Engineer: The target is the transposon-transfer assisting protein from Stomatobaculum, possibly one domain of it: MAFSIEERTLIELYSDLESPSLEKVMQNTERNLPAIEDSELVEQLTSLLHKLSALTDADFRKIDFTDIIGY

The starting binder is a nanobody: QVKLEESGGGSVQTGGSLRLTCAASGRTDSISGMGWFRQAPGKEREFVSGIKFIVDSTGYADSVKGRFTISRDNAKNTVDLQMNSLKPEDTAIYYCAAQTLLSSGRTVGLTEYWGQGTQVTVSS

Computed backbone of the complex, before any changes:
Amino acid sequence: MAFSIEERTLIELYSDLESPSLEKVMQNTERNLPAIEDSELVEQLTSLLHKLSALTDADFRKIDFTDIIGY
Amino acid sequence: QVKLEESGGGSVQTGGSLRLTCAASGRTDSISGMGWFRQAPGKEREFVSGIKFIVDSTGYADSVKGRFTISRDNAKNTVDLQMNSLKPEDTAIYYCAAQTLLSSGRTVGLTEYWGQGTQVTVSS
Repeated sequence: MAFSIEERTLIELYSDLESPSLEKVMQNTERNLPAIEDSELVEQLTSLLHKLSALTDADFRKIDFTDIIGY
Repeated sequence: QVKLEESGGGSVQTGGSLRLTCAASGRTDSISGMGWFRQAPGKEREFVSGIKFIVDSTGYADSVKGRFTISRDNAKNTVDLQMNSLKPEDTAIYYCAAQTLLSSGRTVGLTEYWGQGTQVTVSS
């Protein structure tokens, strides 16, 4: 399953700095959604949550963030 | 655009302490995280510590855990790095970095904006 740079940026944004996990990213995103006023961002995050719900933990760990976090 | 300025660098003996401050200016209302990286001569830049504001998460590189503490002052748009029990291997240029959330729903990671760097030198 492929993620765009925008999708990976959002995943990184909602990932903990230590021990990121699929479950935590989804929980963090769901907690923040009600506070978001930008309807385009709400649509993007809702779509992202559906996409994430289809992953395994192994799939999540394969996502490459090097072009986003400077590694 | 966001502008970052580091301060607090200098020279100290092994076992000493320094406190670095990063002040953000410009469009600071969109900042979603801030952190510190460092680069020693002949080495690649490495993550030291960071705070992500939206998820309220802090992180540290293994090499600094227990010795360094990152903190945020929301009112001043600053983050500080308290560095205790300093070692010669902590000698590096320390860079502040920031992440923003764009109005179009796009973000850039912690490394979107960089300061100019501040030198930290730890003598044995």

Where do they meet?

Analyst: The site spans the target's helical stretches around E6–Y14, N28–N32 and E40–Q44, plus loop residues S15–E18, D38 and I69–Y71. The binder's CDR2 covers target E12–L17, with help from CDR3 and the framework. Numbering is sequential along each chain, not an antibody scheme. Every structure and binding effect here is computed rather than measured. Each step is compared with the baseline, the best design so far.

Engineer: Binder S57 contacts target D16 and hydrogen-bonds to L17's backbone, T58 grazes L17 and E18, and T107 grazes T9. Would S57→Y/T58→F/T107→Q be an upgrade?

Analyst: No, a large predicted downgrade, with no reliable pose. Two aromatic rings may crowd the target's loop, but no replacement can be blamed individually.

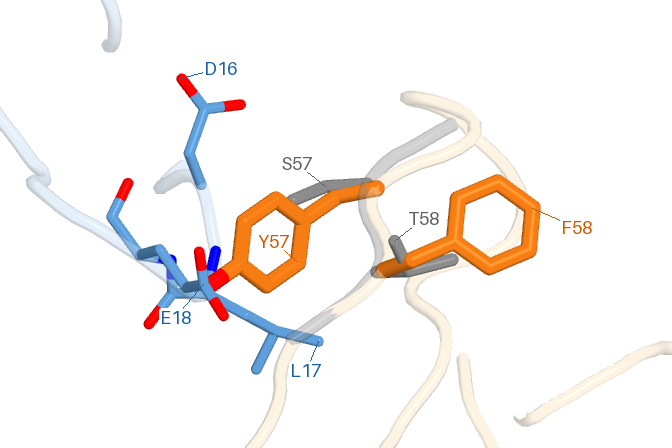
S57→Y/T58→F overlaid on the baseline pose near target D16, L17 and E18, with old side chains gray, new ones orange and target residues blue. The close-ups each come from a single predicted structure, whose polar contacts are dashed; the text counts only contacts that most of the models share.

Engineer: G109 in CDR3 brushes target I68. With G109→W, would binding remain the same?

Analyst: Yes, roughly, in the prediction. The pose shifts, binder Q99 loses its hydrogen bond to target E12, and the tryptophan finds no lasting partner.

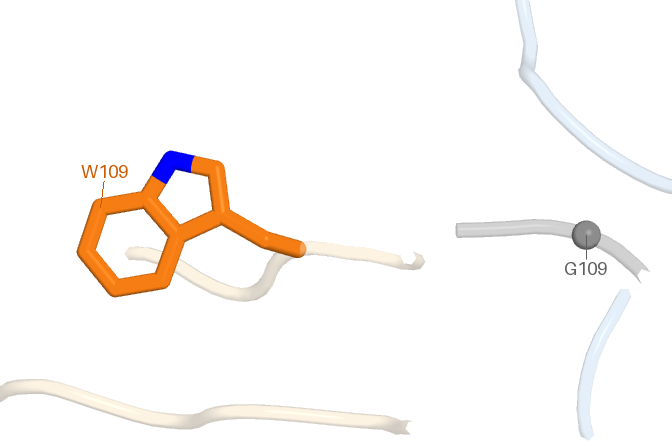
G109→W, with the old binder overlaid on the new pose and no target residue close enough to draw.

Engineer: I54 in CDR2 rests against target L13, Y14 and N32. What happens with I54→Q?

Analyst: Predicted binding deteriorates. Glutamine only skims Y14 and N32, so its polar amide seems a poor substitute on this largely hydrophobic patch.

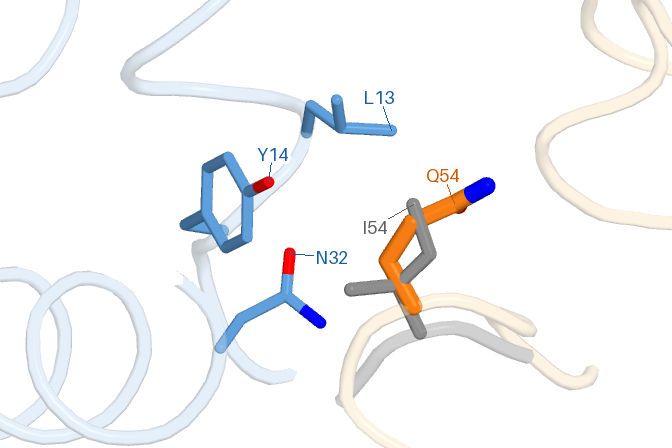
I54→Q beside target L13, Y14 and N32.

Engineer: Neighboring V55 sits against target Y14 and N28. Is the target bound less tightly after V55→K?

Analyst: Yes, much less, by prediction, and no convincing pose emerges. A long, positive side chain may be unwelcome near target K24 and R31.

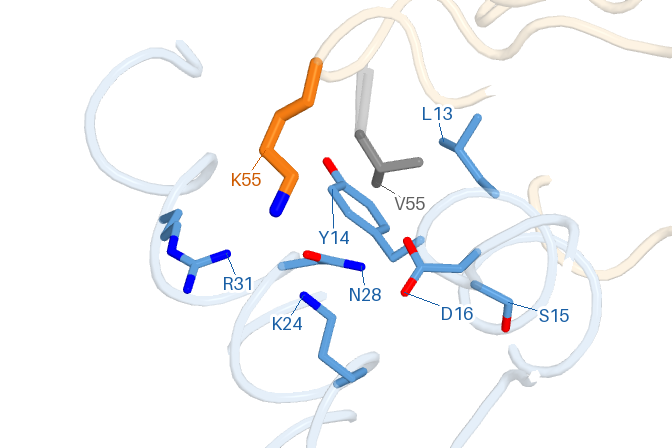
V55→K overlaid on the baseline pose near target Y14, K24, N28 and R31.

Engineer: G50 in CDR2 just reaches target L17. Suppose it becomes leucine, G50→L. Is that an upgrade?

Analyst: No, more of a predicted wash. Leucine meets target L17 and Y71, and a shifted pose brings binder R106 to target Q44 and binder V108 to target E6 and T9. Binder F47 and Q99 lose their holds on Y71 and E12, perhaps cancelling those gains.

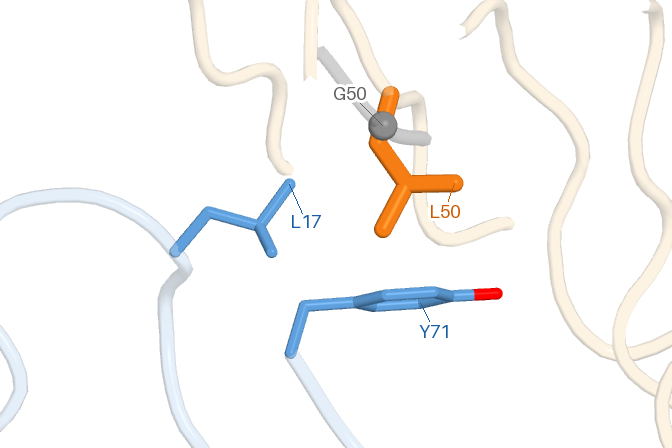
G50→L beside target L17 and Y71.

Engineer: K52 in CDR2 forms a salt bridge with target E12, hydrogen-bonds to the E12 and S15 backbones, and leans on L17. S57 holds target D16 and L17, while S103 has no regular partner. Would K52→R/S57→R/S103→Y leave binding unchanged?

Analyst: No, it is predicted to fall sharply, without a dependable pose. Arginine keeps the charge at 52 but may not fit lysine's bonding geometry, though the other replacements could be responsible.

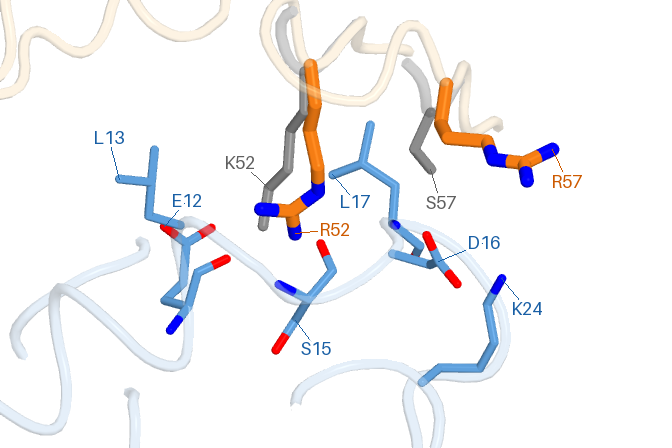
K52→R/S57→R overlaid on the baseline pose near target E12, S15, D16 and L17.

Engineer: Back at V55, against target Y14 and N28, what does V55→P do?

Analyst: Modelled binding deteriorates badly, and the pose is uncertain. Proline restricts the backbone and removes its amide hydrogen, which could distort CDR2.

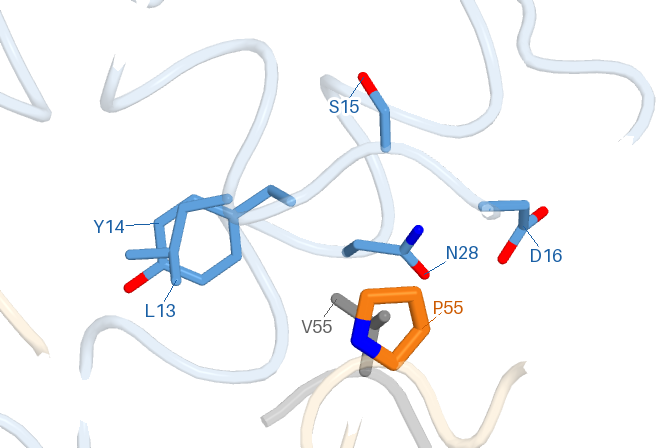
V55→P near target Y14, S15 and N28.

Engineer: T107 in CDR3 lightly touches target T9. Does T107→R loosen binding?

Analyst: No, it is predicted to tighten, and this becomes the baseline. Arginine only grazes target E6, but the pose shifts. Binder Q99 trades its bond to target E12 for contact with Y71, and the backbones of binder G33 and R106 bond to target Y71 and Q44. The gain may come from this repositioning, with positive charge suiting an acidic surface.

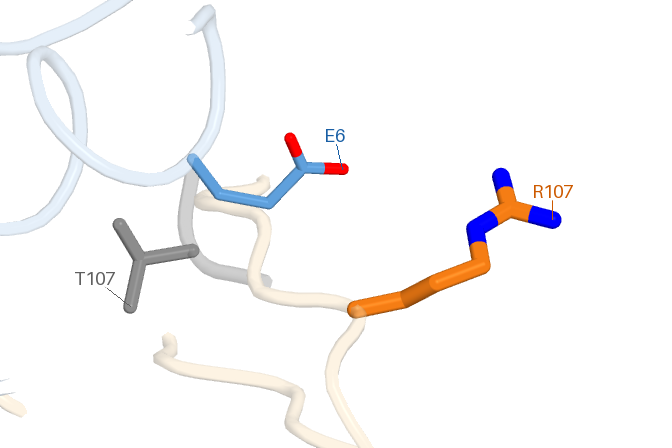
T107→R near target E6, with the old binder overlaid on the new pose.

Engineer: Q99 in CDR3 now lies against target Y71. Would Q99→W be an upgrade?

Analyst: No, the prediction is about even. Tryptophan reaches target I69 as well as Y71, but binder G33's bond to Y71 disappears, possibly offsetting that.

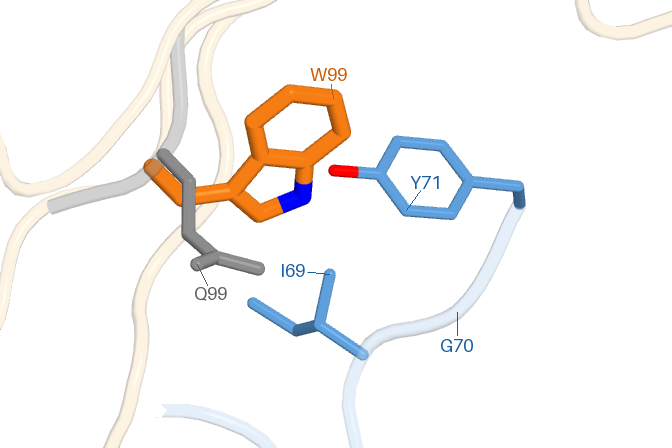
Q99→W beside target I69, G70 and Y71.

Engineer: In CDR3, T100 has no stable contact, G109 now grazes target T9, and E112 rests on target I69. Would binding hold level with T100→V/G109→A/E112→L?

Analyst: No, computed binding increases, and all three enter the baseline. Their partners are unchanged, but binder K52 gains contact with target Y71, and binder L110 with target E12. Leucine plausibly suits hydrophobic I69 better than glutamate does, although its share isn't isolated.

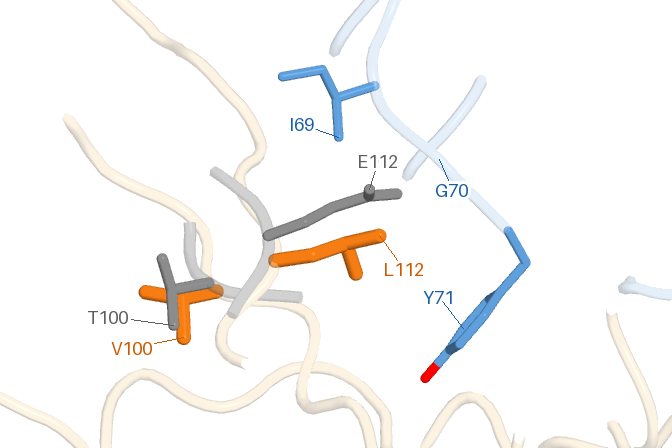
E112→L/T100→V near target I69, G70 and Y71.

Engineer: K52 now touches target Y71 as well as E12, S15 and L17. What happens with K52→W?

Analyst: Predicted binding collapses, leaving no trustworthy pose. Tryptophan is bulky and cannot reproduce lysine's salt bridge or its set of backbone bonds.

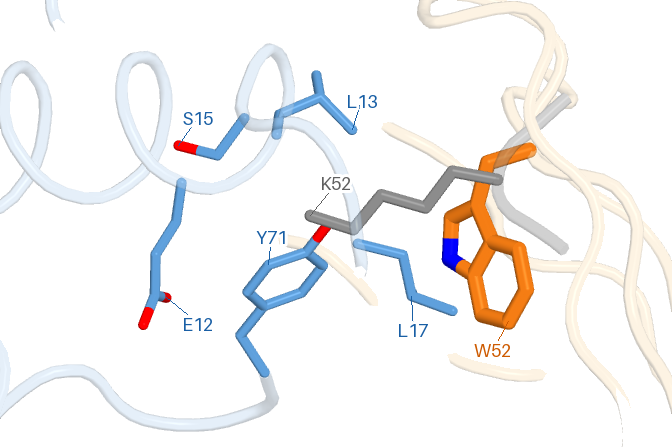
K52→W near target E12, S15, L17 and Y71.

Engineer: G35 in CDR1 is in faint contact with target Y71. Is binding weaker after G35→E?

Analyst: Yes, weaker in the model. Glutamate merely brushes target L17, while Y71 loses its backbone bonds from binder G33 and M34 and its contact with binder F47. The added bulk and charge probably displace that tyrosine.

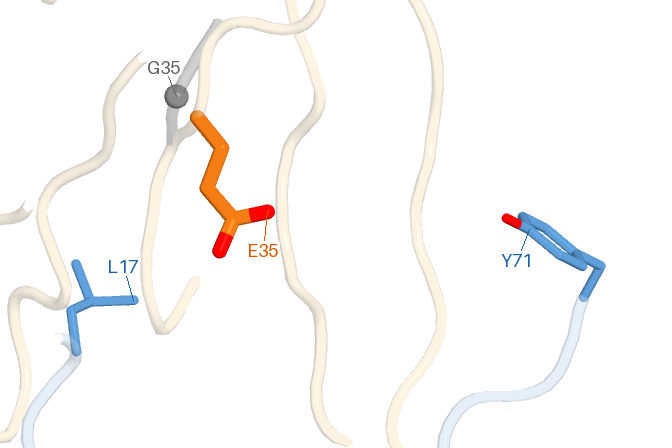
G35→E near target L17 and Y71.

Engineer: I54 contacts target L13, Y14 and N32, and T58 skims L17 and E18. R106 in CDR3 forms a salt bridge with target E43 and holds Q44 through packing and a backbone bond. Is I54→A/T58→N/R106→K an upgrade?

Analyst: No, a predicted wash. A54 keeps Y14 and makes backbone bonds to target R31 and N32, N58 grazes E18, and K106 keeps only the Q44 bond. Binder D56 pairs with R31, while binder V55 and S57 rearrange around target D16, releasing N28 and L17. New polar contacts may balance the losses.

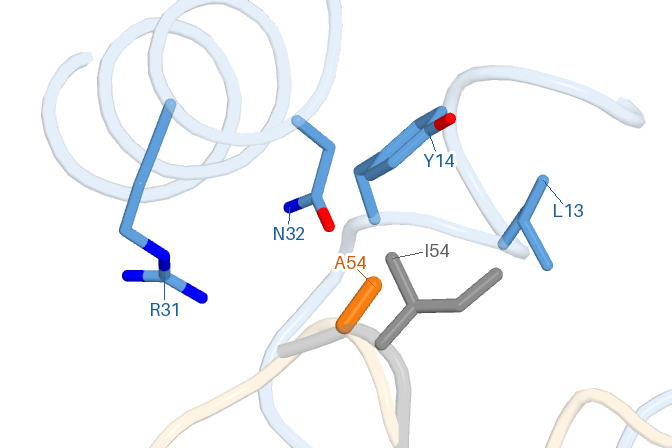
I54→A near target L13, Y14, R31 and N32.

Engineer: I51 in CDR2 only skirts target L17 and Y71. Would binding stay the same with I51→L?

Analyst: Yes, it is expected to. Leucine makes the same marginal contacts, as suits a conservative replacement.

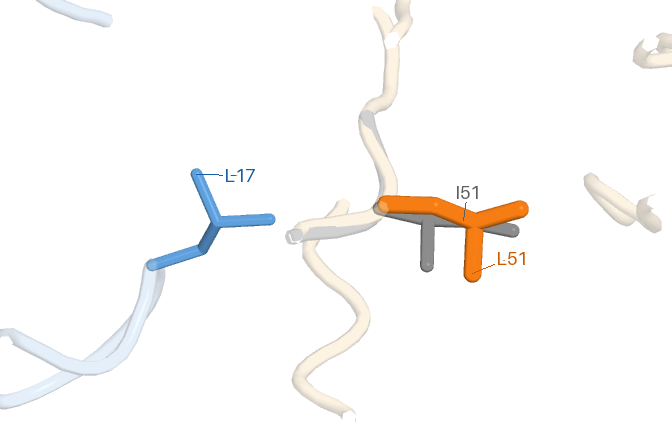
I51→L near target L17.

Engineer: Q99 rests on target Y71, R107 grazes E6, and V108 in CDR3 nestles against E6, T9 and L10. What comes of Q99→R/R107→G/V108→I?

Analyst: Predicted binding deteriorates. R99 pairs with target E12 and touches G70, but G107 has no partner and I108 keeps only L10. Binder K52 loses target Y71, and binder R106 loses its bonds to target E43 and Q44. The new salt bridge apparently cannot compensate.

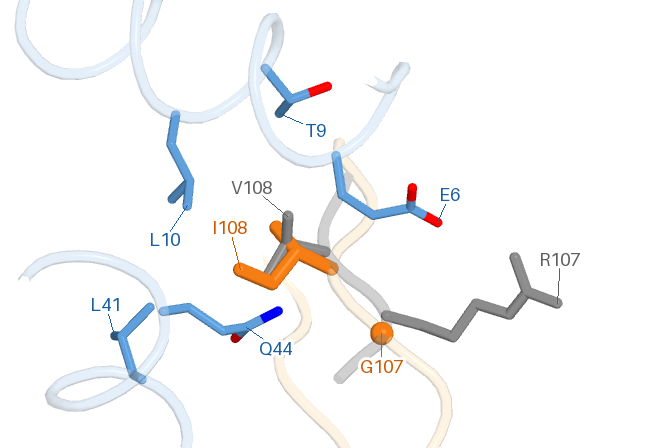
V108→I/R107→G near target E6, T9, L10 and Q44.

Engineer: With Q99 on target Y71, R106 on E43 and Q44, and V108 on E6, T9 and L10, does Q99→M/R106→N/V108→K weaken binding?

Analyst: Yes, greatly, according to the prediction. M99 has no steady partner, N106 makes backbone bonds to target E40 and Q44 but lacks the salt bridge, and K108 touches T9 and bonds to Q44. Target Y71 gains binder L112 but loses G33, M34 and F47. Disruption at both places probably contributes.

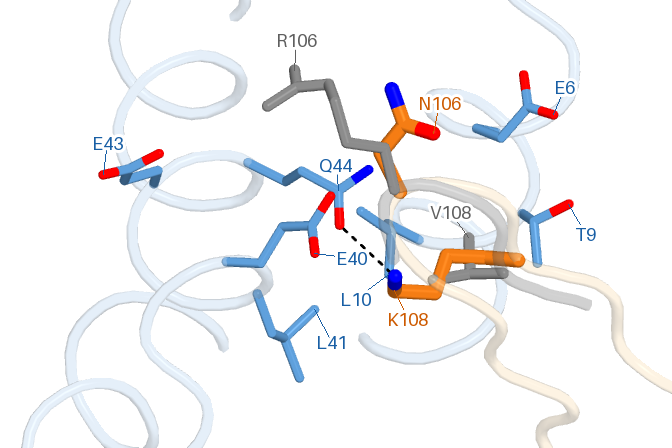
V108→K/R106→N near target T9, L10, E40, E43 and Q44.

Engineer: G50 still just reaches target L17. Would G50→L upgrade this baseline?

Analyst: No, here it is a predicted downgrade. Leucine contacts L17, and binder L112 gains target Y71, but binder G33, M34 and K52 lose it. The earlier, neutral result may reflect a baseline that lacked those contacts.

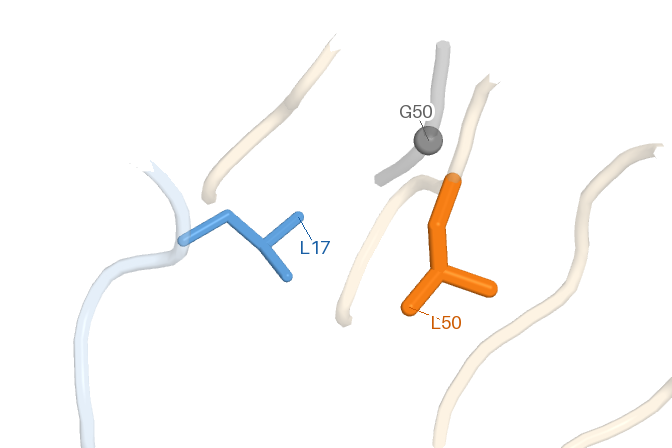
G50→L beside target L17.

Engineer: K52 still engages target E12, S15, L17 and Y71. Would K52→V leave binding as it is?

Analyst: No, modelled binding drops steeply, with no credible pose. Since small valine fares like large tryptophan, the missing ammonium group and reach likely matter more than bulk.

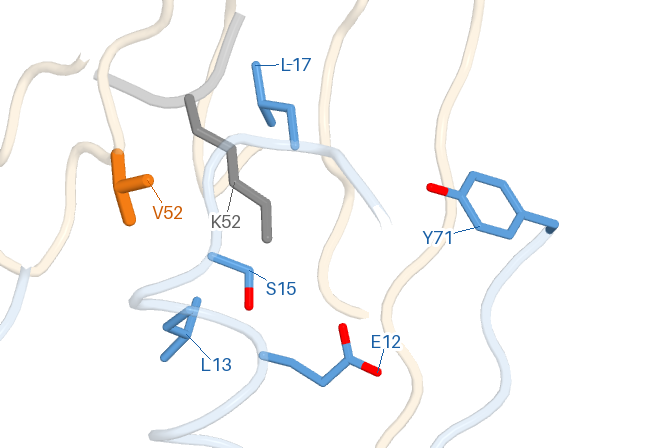
K52→V near target E12, S15, L17 and Y71.

Engineer: V55 contacts target Y14 and N28, S103 in CDR3 now brushes D38, and R106 holds E43 and Q44. What happens with V55→I/S103→K/R106→Y?

Analyst: Predicted binding improves, giving a new baseline. I55 adds target S15, while K103 forms salt bridges with D38 and E40 and lies against L41. Y106 rests on target E40 and Q44, hydrogen-bonds to E43 and keeps the Q44 backbone bond. Binder S57 also bonds to target D16. Charge pairing and fuller packing may both help, but the credit can't be divided.

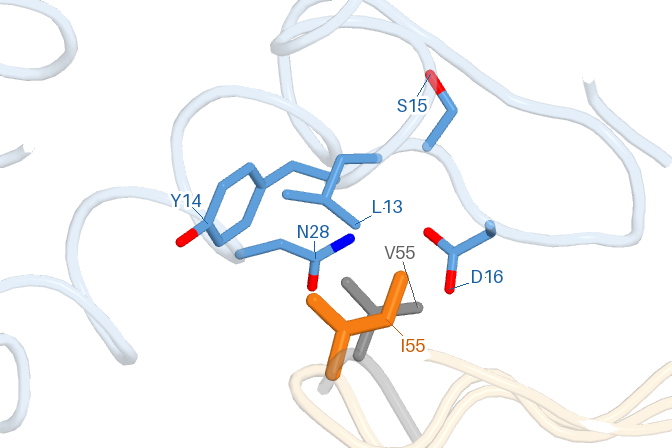
V55→I beside target Y14, S15 and N28.

Engineer: Which design comes out best overall?

Analyst: That one, carrying V55→I/T100→V/S103→K/R106→Y/T107→R/G109→A/E112→L. It is predicted to bind far better than the start, with a confidently modelled interface: QVKLEESGGGSVQTGGSLRLTCAASGRTDSISGMGWFRQAPGKEREFVSGIKFIIDSTGYADSVKGRFTISRDNAKNTVDLQMNSLKPEDTAIYYCAAQVLLKSGYRVALTLYWGQGTQVTVSS

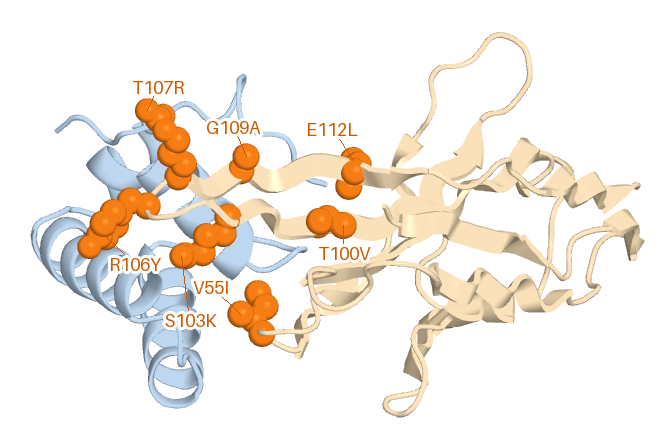
The final complex, with the target pale blue, the binder pale orange and side chains that differ from the start as orange spheres.

Engineer: So what does this target want from a binder?

Analyst: In CDR2, the predictions favor lysine at 52 for target E12 and the nearby backbone, and branched hydrophobic residues at 54 and 55 over target L13 and Y14. Binder S57, Y60 and K65 hold target D16–E18. Target Y71 seems to need room, with glycines at binder 35 and 50, to meet binder G33, M34 and F47.

In CDR3, they favor arginine at 107 and hydrophobic residues at 101, 108, 110 and 112 against the target's first helix and I69–Y71. Lysine at 103 and tyrosine at 106 suit the acidic D38–E43 patch, though the evidence for those, as for I55 and L112, comes from combined replacements.

They argue against replacing K52, putting glutamine at 54 or lysine or proline at 55, and crowding Y71. Bulky residues at 57 are also suspect, though they appear only in combinations.